# Mutating a minibinder against an Hpt domain-containing protein

The target is an Hpt domain-containing protein from Planctomycetota.

Target sequence: MIRLKNMDSVQPIYSQLACDPEIADIVDMFVSEIPGRVEKMLRQLNEKNWDELQRTAHQLKGSAGSYGFEPLSPSAHRVEQAIRNGEPEETIRQCVVELIDLCGQVRCGRPE

Starting binder sequence: GVKIKMKKKLTKEERAKYRMILVDAATDKEKFKEVLKELIKNSEDKQFLITLAKLLAKFKKVVSPKDAEALFKMIDEKIKEVEKKEQ

This is the structural model for those sequences.
Amino acid sequence: MIRLKNMDSVQPIYSQLACDPEIADIVDMFVSEIPGRVEKMLRQLNEKNWDELQRTAHQLKGSAGSYGFEPLSPSAHRVEQAIRNGEPEETIRQCVVELIDLCGQVRCGRPE
Amino acid sequence: GVKIKMKKKLTKEERAKYRMILVDAATDKEKFKEVLKELIKNSEDKQFLITLAKLLAKFKKVVSPKDAEALFKMIDEKIKEVEKKEQ
Repeated sequence: MIRLKNMDSVQPIYSQLACDPEIADIVDMFVSEIPGRVEKMLRQLNEKNWDELQRTAHQLKGSAGSYGFEPLSPSAHRVEQAIRNGEPEETIRQCVVELIDLCGQVRCGRPE
Repeated sequence: GVKIKMKKKLTKEERAKYRMILVDAATDKEKFKEVLKELIKNSEDKQFLITLAKLLAKFKKVVSPKDAEALFKMIDEKIKEVEKKEQ
């Protein structure tokens, strides 16, 4: 059973680099692309396209860190590892849902 | 391999997209070097080249110190080349 958090109680995740003028604009662009990455992962999961899902998770693990969203990286790593280790489909699905929940917490800009 | 074609003058949006391509590559030392070299080689925009130097400084841990020094030199030489063309 997939547990979904109440959106009103969701803790937002802001970039550690949001205050850096040299990168803040592309941090916001990265955030704007996250919904497309989530849709891609859901499609890959539903199609059981494990090789592509692993690749997408690997890319997100690295890019999330580069754009200052470090909390996403361990969750993306768990998806990647679950696939690499040949874990049951249910385990892979749970890891992906966890990652998608974190992706839903990501926000543009800075905390007020 | 990454193939990059650039206009002589870049809009703010185009510069941002190229910067994202570089930052996205920062997960892999060899890809980061490859992408950065292509961006330097193909840029005719001094302001963009200065931005690449600033990004390299932020992500220099991705590459060895020796590689970082070489990449900074490449940016500096390209800036000088572009400056001569403007004269």

Every structure and outcome here is computed, and none has been measured in a binding experiment.

## Round 1: M20R

M20R, in the binder's first helix, is predicted to boost binding. Methionine rests against target I26, M29, F30 and Y67. Arginine gives up M29 and F30 but keeps the others, adding a salt bridge to target E33 and a side-chain hydrogen bond to Y67. Its long stem and charged tip seem to suit this border between nonpolar and acidic surface, despite the like charge of target R37 nearby. This design becomes the incumbent.

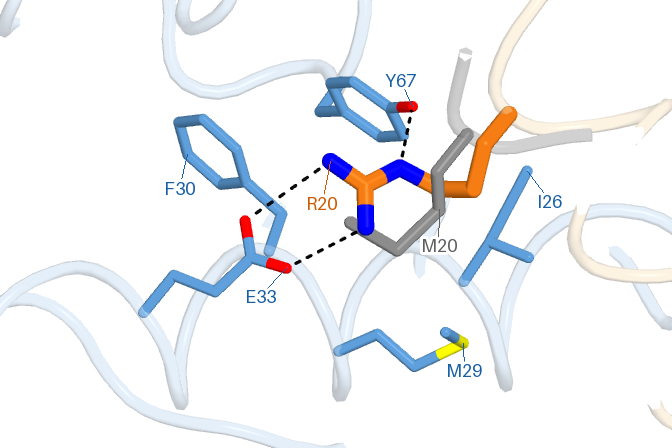
M20R near target I26, M29, F30, E33 and Y67, with the old side chain gray, the new one orange and target residues blue. In every panel, a dashed line is a polar contact in that particular model; the text follows the consensus of the predictions, so the two can differ.

## Round 2: A16I, R20Y, A26F

This trio is predicted to diminish binding sharply, and no reliable complex emerges. Tyrosine cannot reproduce binder R20's salt bridge to target E33. The two first-helix alanines only graze the target, so larger replacements might crowd it, but the effects cannot be separated. The incumbent stays.

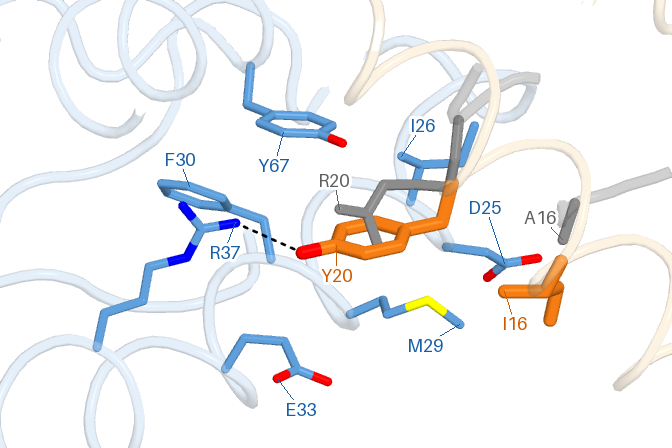
R20Y and A16I beside target D25, I26, M29, E33 and Y67.

## Round 3: R19L, K58F

Together, these mutations are predicted to boost binding, and both carry forward. Leucine keeps binder position 19 against target I26, losing the salt bridge to D25 and a hydrogen bond to E22's backbone. In the binder's third helix, F58 leaves target D20 and I23 for Q16 and L17.

Meanwhile, binder K12 and R15 pair with target D25 and E22, respectively, while binder K54 lets go of E22. The design may benefit from added nonpolar packing while other residues take over the charge pairing.

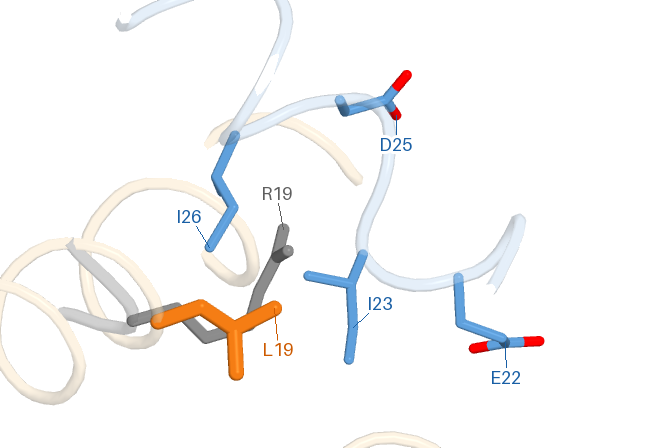
R19L with target E22, I23, D25 and I26.

## Round 4: L19F, A26R, K54A

Predicted binding is greatly diminished by this set, with no trustworthy pose to inspect. Binder L19 lies against target I26 and binder A26 skims target S66, so both sites may lack room for more bulk. Alanine also removes most of the K54 side chain that rests on target D20. All three are discarded.

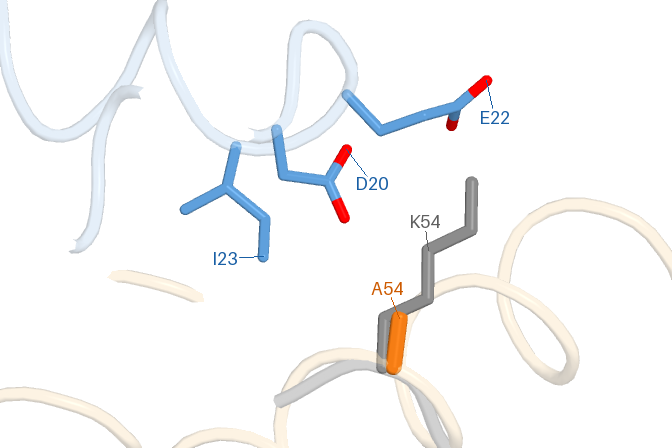
K54A laid onto the earlier design's pose, near target D20, E22 and I23.

## Round 5: K12Y, R15F, T27S

The model predicts that these mutations diminish binding severely and cannot place the binder with confidence. The aromatic rings remove the charges that pair with target D25 and E22, a plausible cause. Serine also trims a methyl group from the binder loop residue touching target G62. The incumbent is unchanged.

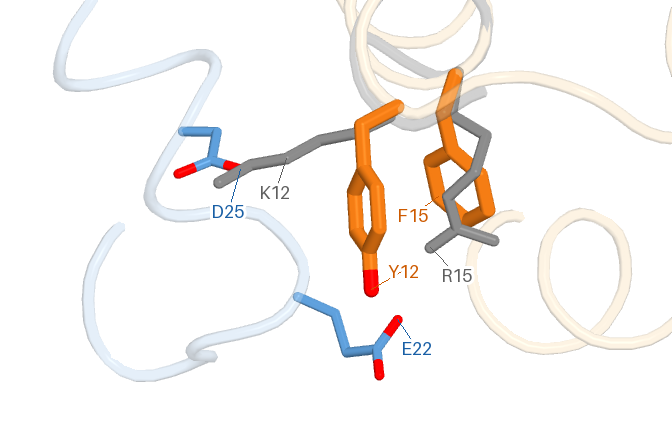
K12Y and R15F overlaid on the earlier design's pose, beside target E22 and D25.

## Round 6: L19I, D24N, K54H

This combination is predicted to diminish binding greatly, leaving the pose uncertain. Isoleucine moves the branch point of the side chain on target I26, asparagine neutralizes the hydrogen-bond partner of target Y67, and histidine shortens the residue on target D20. Modest changes may add up, though none is isolated here. None is kept.

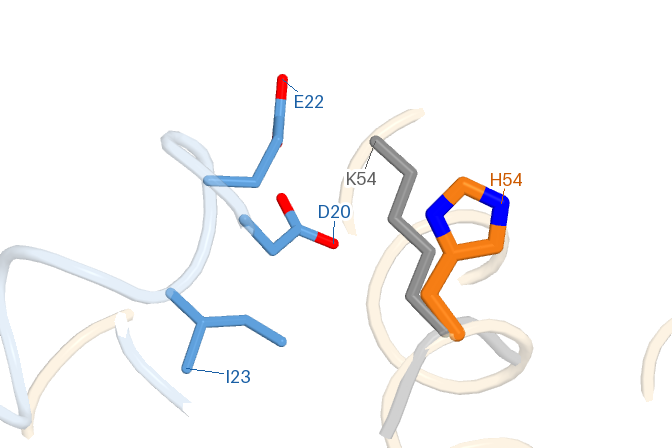
K54H placed on the earlier design's pose, with target D20, E22 and I23.

## Round 7: T27P, K46E, Q47K

A boost in binding is predicted for these three, which enter the incumbent. Proline retains threonine's contact with target G62 and may stiffen the binder's loop. In the third helix, K47 forms a salt bridge with target E22, which glutamine only brushes, while binder T51 loses its hydrogen bond to that residue. Binder position 46 makes no lasting target contact before or after. The credit belongs to the group.

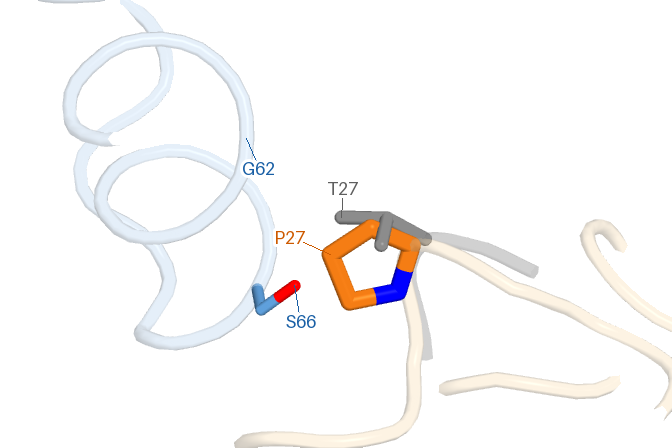
T27P next to target G62 and S66.

## Round 8: K3N, A53K, L71F

These mutations are predicted to boost binding and are carried forward. They sit in the binder's opening loop, third helix and fourth helix, and none touches the target steadily in either design. Contacts do not explain the gain, though an effect on the binder's own fold is possible.

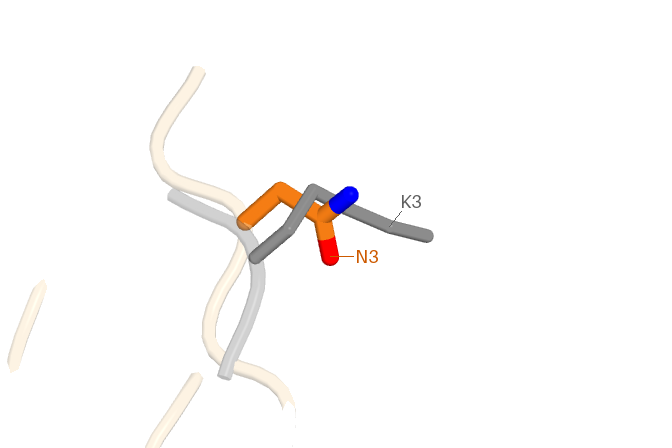
K3N, with no target residue close enough to draw.

## Round 9: K12Y, R15N, D24M

Binding is predicted to diminish steeply with this set, and no dependable pose results. The binder loses the charges facing target D25 and E22, while methionine is a poor substitute for D24 as a hydrogen-bond partner of target Y67. Losing polar anchors along the first helix is the likely problem. The incumbent holds.

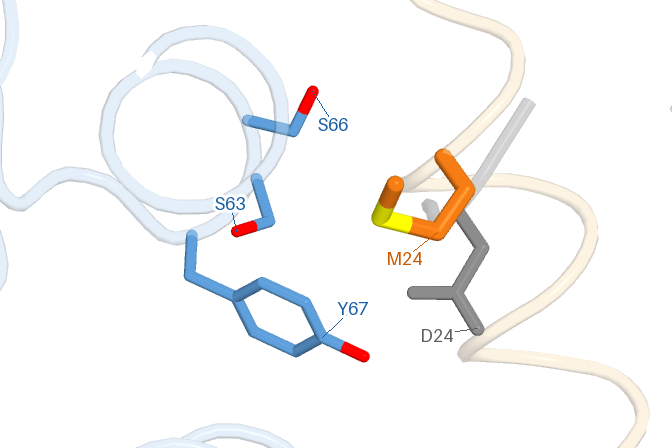
D24M near target S63, S66 and Y67.

## Round 10: L55M

On its own, L55M is predicted to diminish binding greatly, so leucine stays. Both side chains sit against target I23, and the contacts alone do not account for the drop. Perhaps branched leucine fits this part of the binder's third helix more snugly than flexible methionine.

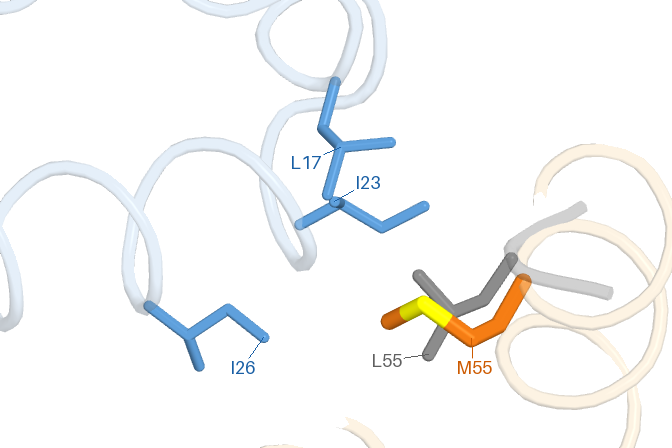
L55M among target L17, I23 and I26.

## Round 11: F59D

F59D is predicted to diminish binding and is dropped. The binder's phenylalanine covers target L17 and S66, whereas aspartate makes no stable contact. A short, charged side chain probably leaves this patch unfilled, and small gains elsewhere, such as binder V23 reaching target I26, do not compensate.

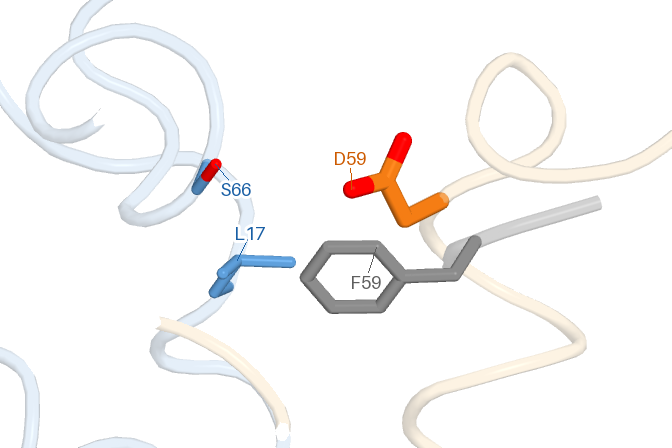
F59D facing target L17 and S66.

## Round 12: R15F

The prediction for R15F alone is diminished binding. Phenylalanine still lies against target E22, but arginine's salt bridge is gone. This suggests that the acidic residue is better served by an opposite charge than by a ring. The incumbent keeps R15.

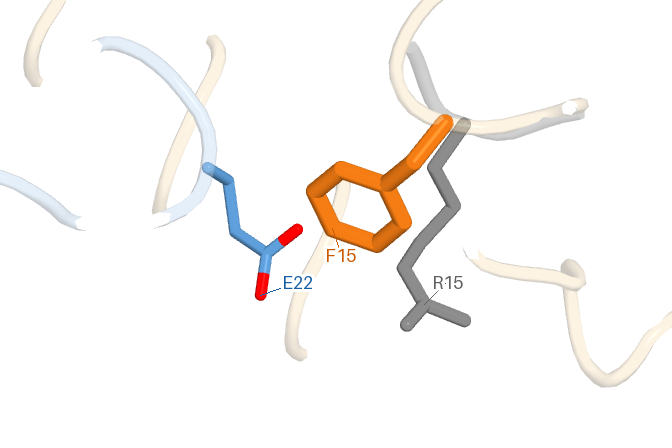
R15F beside target E22.

## Round 13: A16E, V23T, K54V

These mutations are predicted to diminish binding drastically, with no convincing complex. Glutamate adds a charge near nonpolar target I26, and threonine puts a hydroxyl where binder V23 meets target S66 and Y67. Valine cannot replace the salt bridge binder K54 now makes with target D20. Any could contribute, and none is retained.

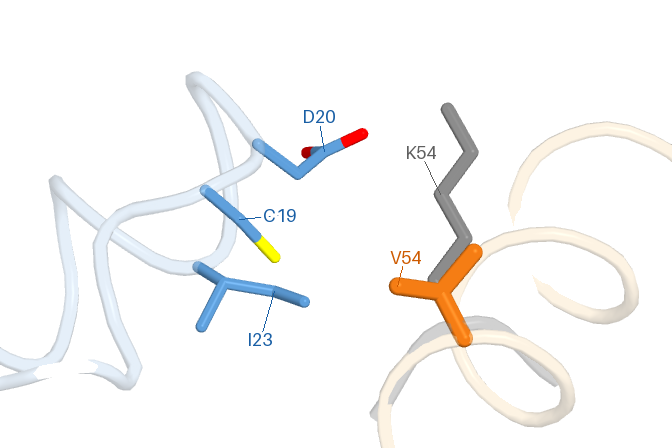
K54V superimposed on the earlier design's pose, near target C19, D20 and I23.

## Round 14: A16E, D24M, T51K

Here the model predicts heavily diminished binding and settles on no clear pose. Besides the charge near target I26 and the loss of the aspartate bonded to target Y67, a long, charged lysine replaces binder T51 against target I23. Each looks chemically mismatched to its site, but their shares are unknown. The incumbent remains.

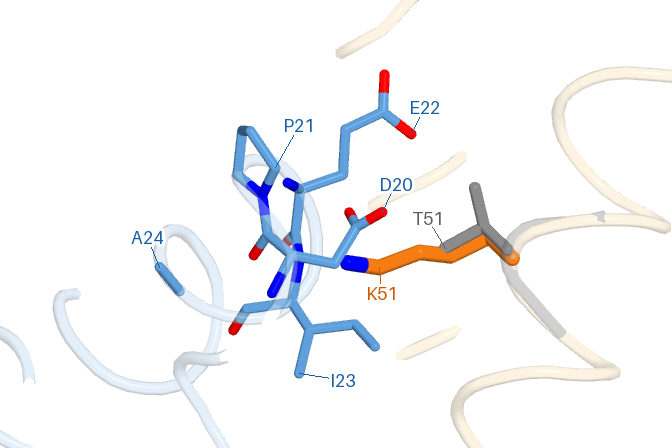
T51K laid onto the earlier design's pose, with target D20, P21, E22, I23 and A24.

## Round 15: R20A, T51V, L55Y

This set is predicted to diminish binding by a wide margin and is set aside. Alanine loses the salt bridge to target E33 and scarcely reaches I26, M29 or Y67. Valine only grazes target I23, and tyrosine leaves it to contact target L17 and hydrogen-bond to the backbone of S66. The new bond apparently cannot repay the losses on both binder helices.

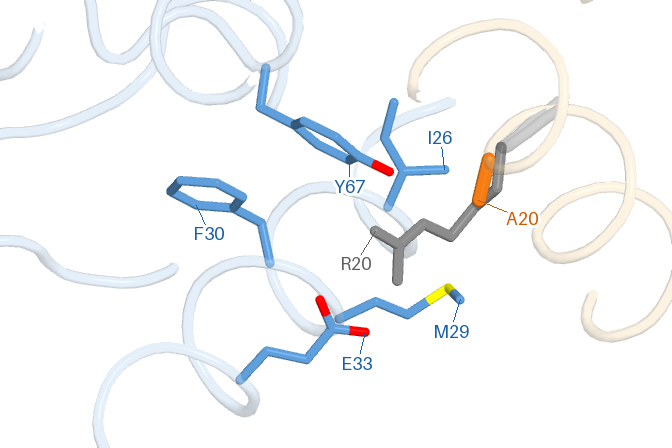
R20A with target I26, M29, F30, E33 and Y67.

## Round 16: K12H, R20L, L55T

Sharply diminished binding is predicted for these mutations, and the binder's placement is unreliable. Histidine, mostly neutral, is a weak stand-in for the lysine paired with target D25, and leucine offers no charge to target E33. Threonine brings less nonpolar surface to target I23. The incumbent is retained.

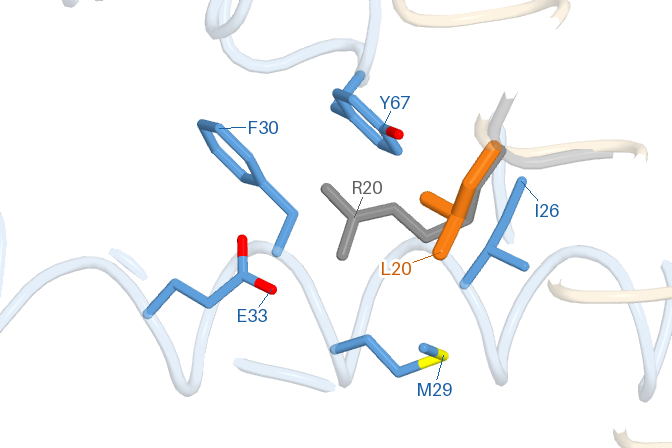
R20L overlaid on the earlier design's pose, near target I26, M29, F30, E33 and Y67.

## Round 17: K54H

Tested alone, K54H is predicted to diminish binding. Lysine both leans on target D20 and forms a salt bridge with it, while histidine makes only a hydrogen bond. Reach and a full positive charge seem to matter here, even though binder L19 and K47 gain contact with target E22. Lysine stays.

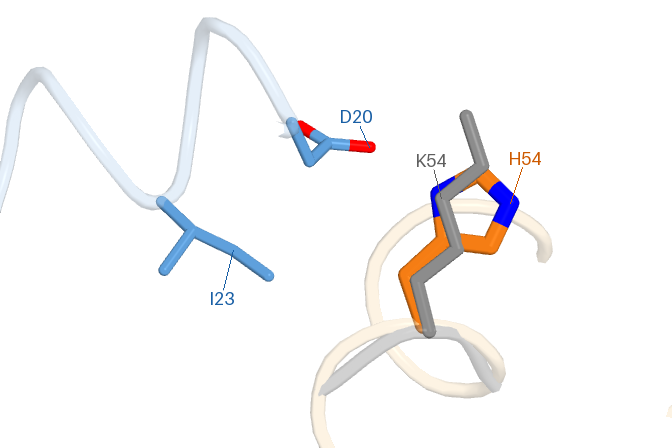
K54H beside target D20 and I23.

## Round 18: A26L, K47H, K54N

These mutations are predicted to diminish binding greatly, and the binder adopts a different pose. Its N54 leaves target D20 to hydrogen-bond with the backbone of G104. Binder L26 and H47, whose predecessors skim target S66 and E22, now brush target L42 and the S9–V10 stretch, respectively. Losing the D20 salt bridge may help unseat the binder. The set is rejected.

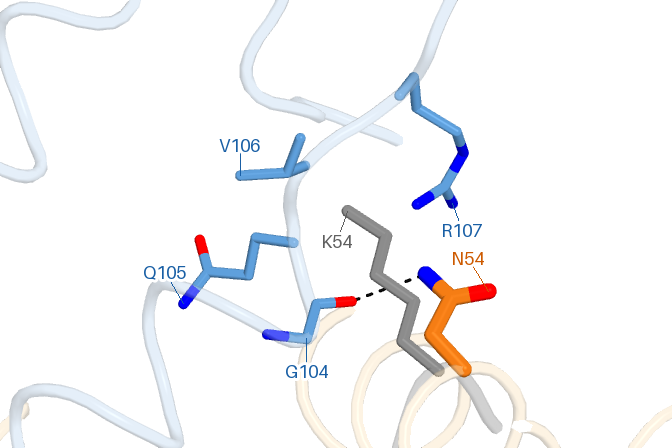
K54N with the old binder laid onto the new pose, near target G104, Q105, V106 and R107.

## The best design

The incumbent from round 8 is the best overall, carrying K3N, R19L, M20R, T27P, K46E, Q47K, A53K, K58F and L71F. Its interface is modelled with confidence, and it is predicted to bind far better than the starting design.

Final binder sequence: GVNIKMKKKLTKEERAKYLRILVDAAPDKEKFKEVLKELIKNSEDEKFLITLKKLLAFFKKVVSPKDAEAFFKMIDEKIKEVEKKEQ

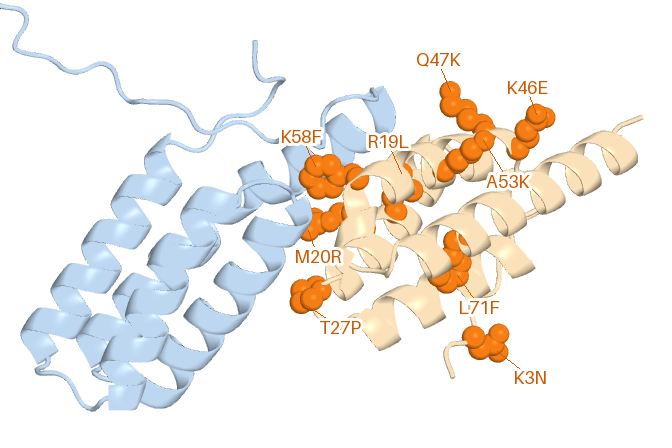
The whole final complex, with the target pale blue, the binder pale orange and side chains that differ from the start as orange spheres.

## What this target wants from a binder

The predictions favor nonpolar packing bordered by positive charges, supplied by the binder's first and third helices. Binder L19 covers target I26, L55 and T51 meet target I23, and F58 and F59 cover target L17. Binder V23 and D24 lie against target Y67, with D24 adding a hydrogen bond, and binder P27 rests on target G62.

Long, basic side chains are favored at binder positions 12, 15, 20 and 54, facing target D25, E22, E33 and D20, respectively. Single mutations support R15, K54 and especially R20, which also packs on the target and hydrogen-bonds to its Y67. The case for K12 rests on contacts and combined changes.

The predictions argue against removing those charges, putting aspartate at binder position 59, or trading L55 even for methionine. Larger residues at binder A16 and A26 appear only in combinations that fare much worse, so keeping them small is a more tentative preference.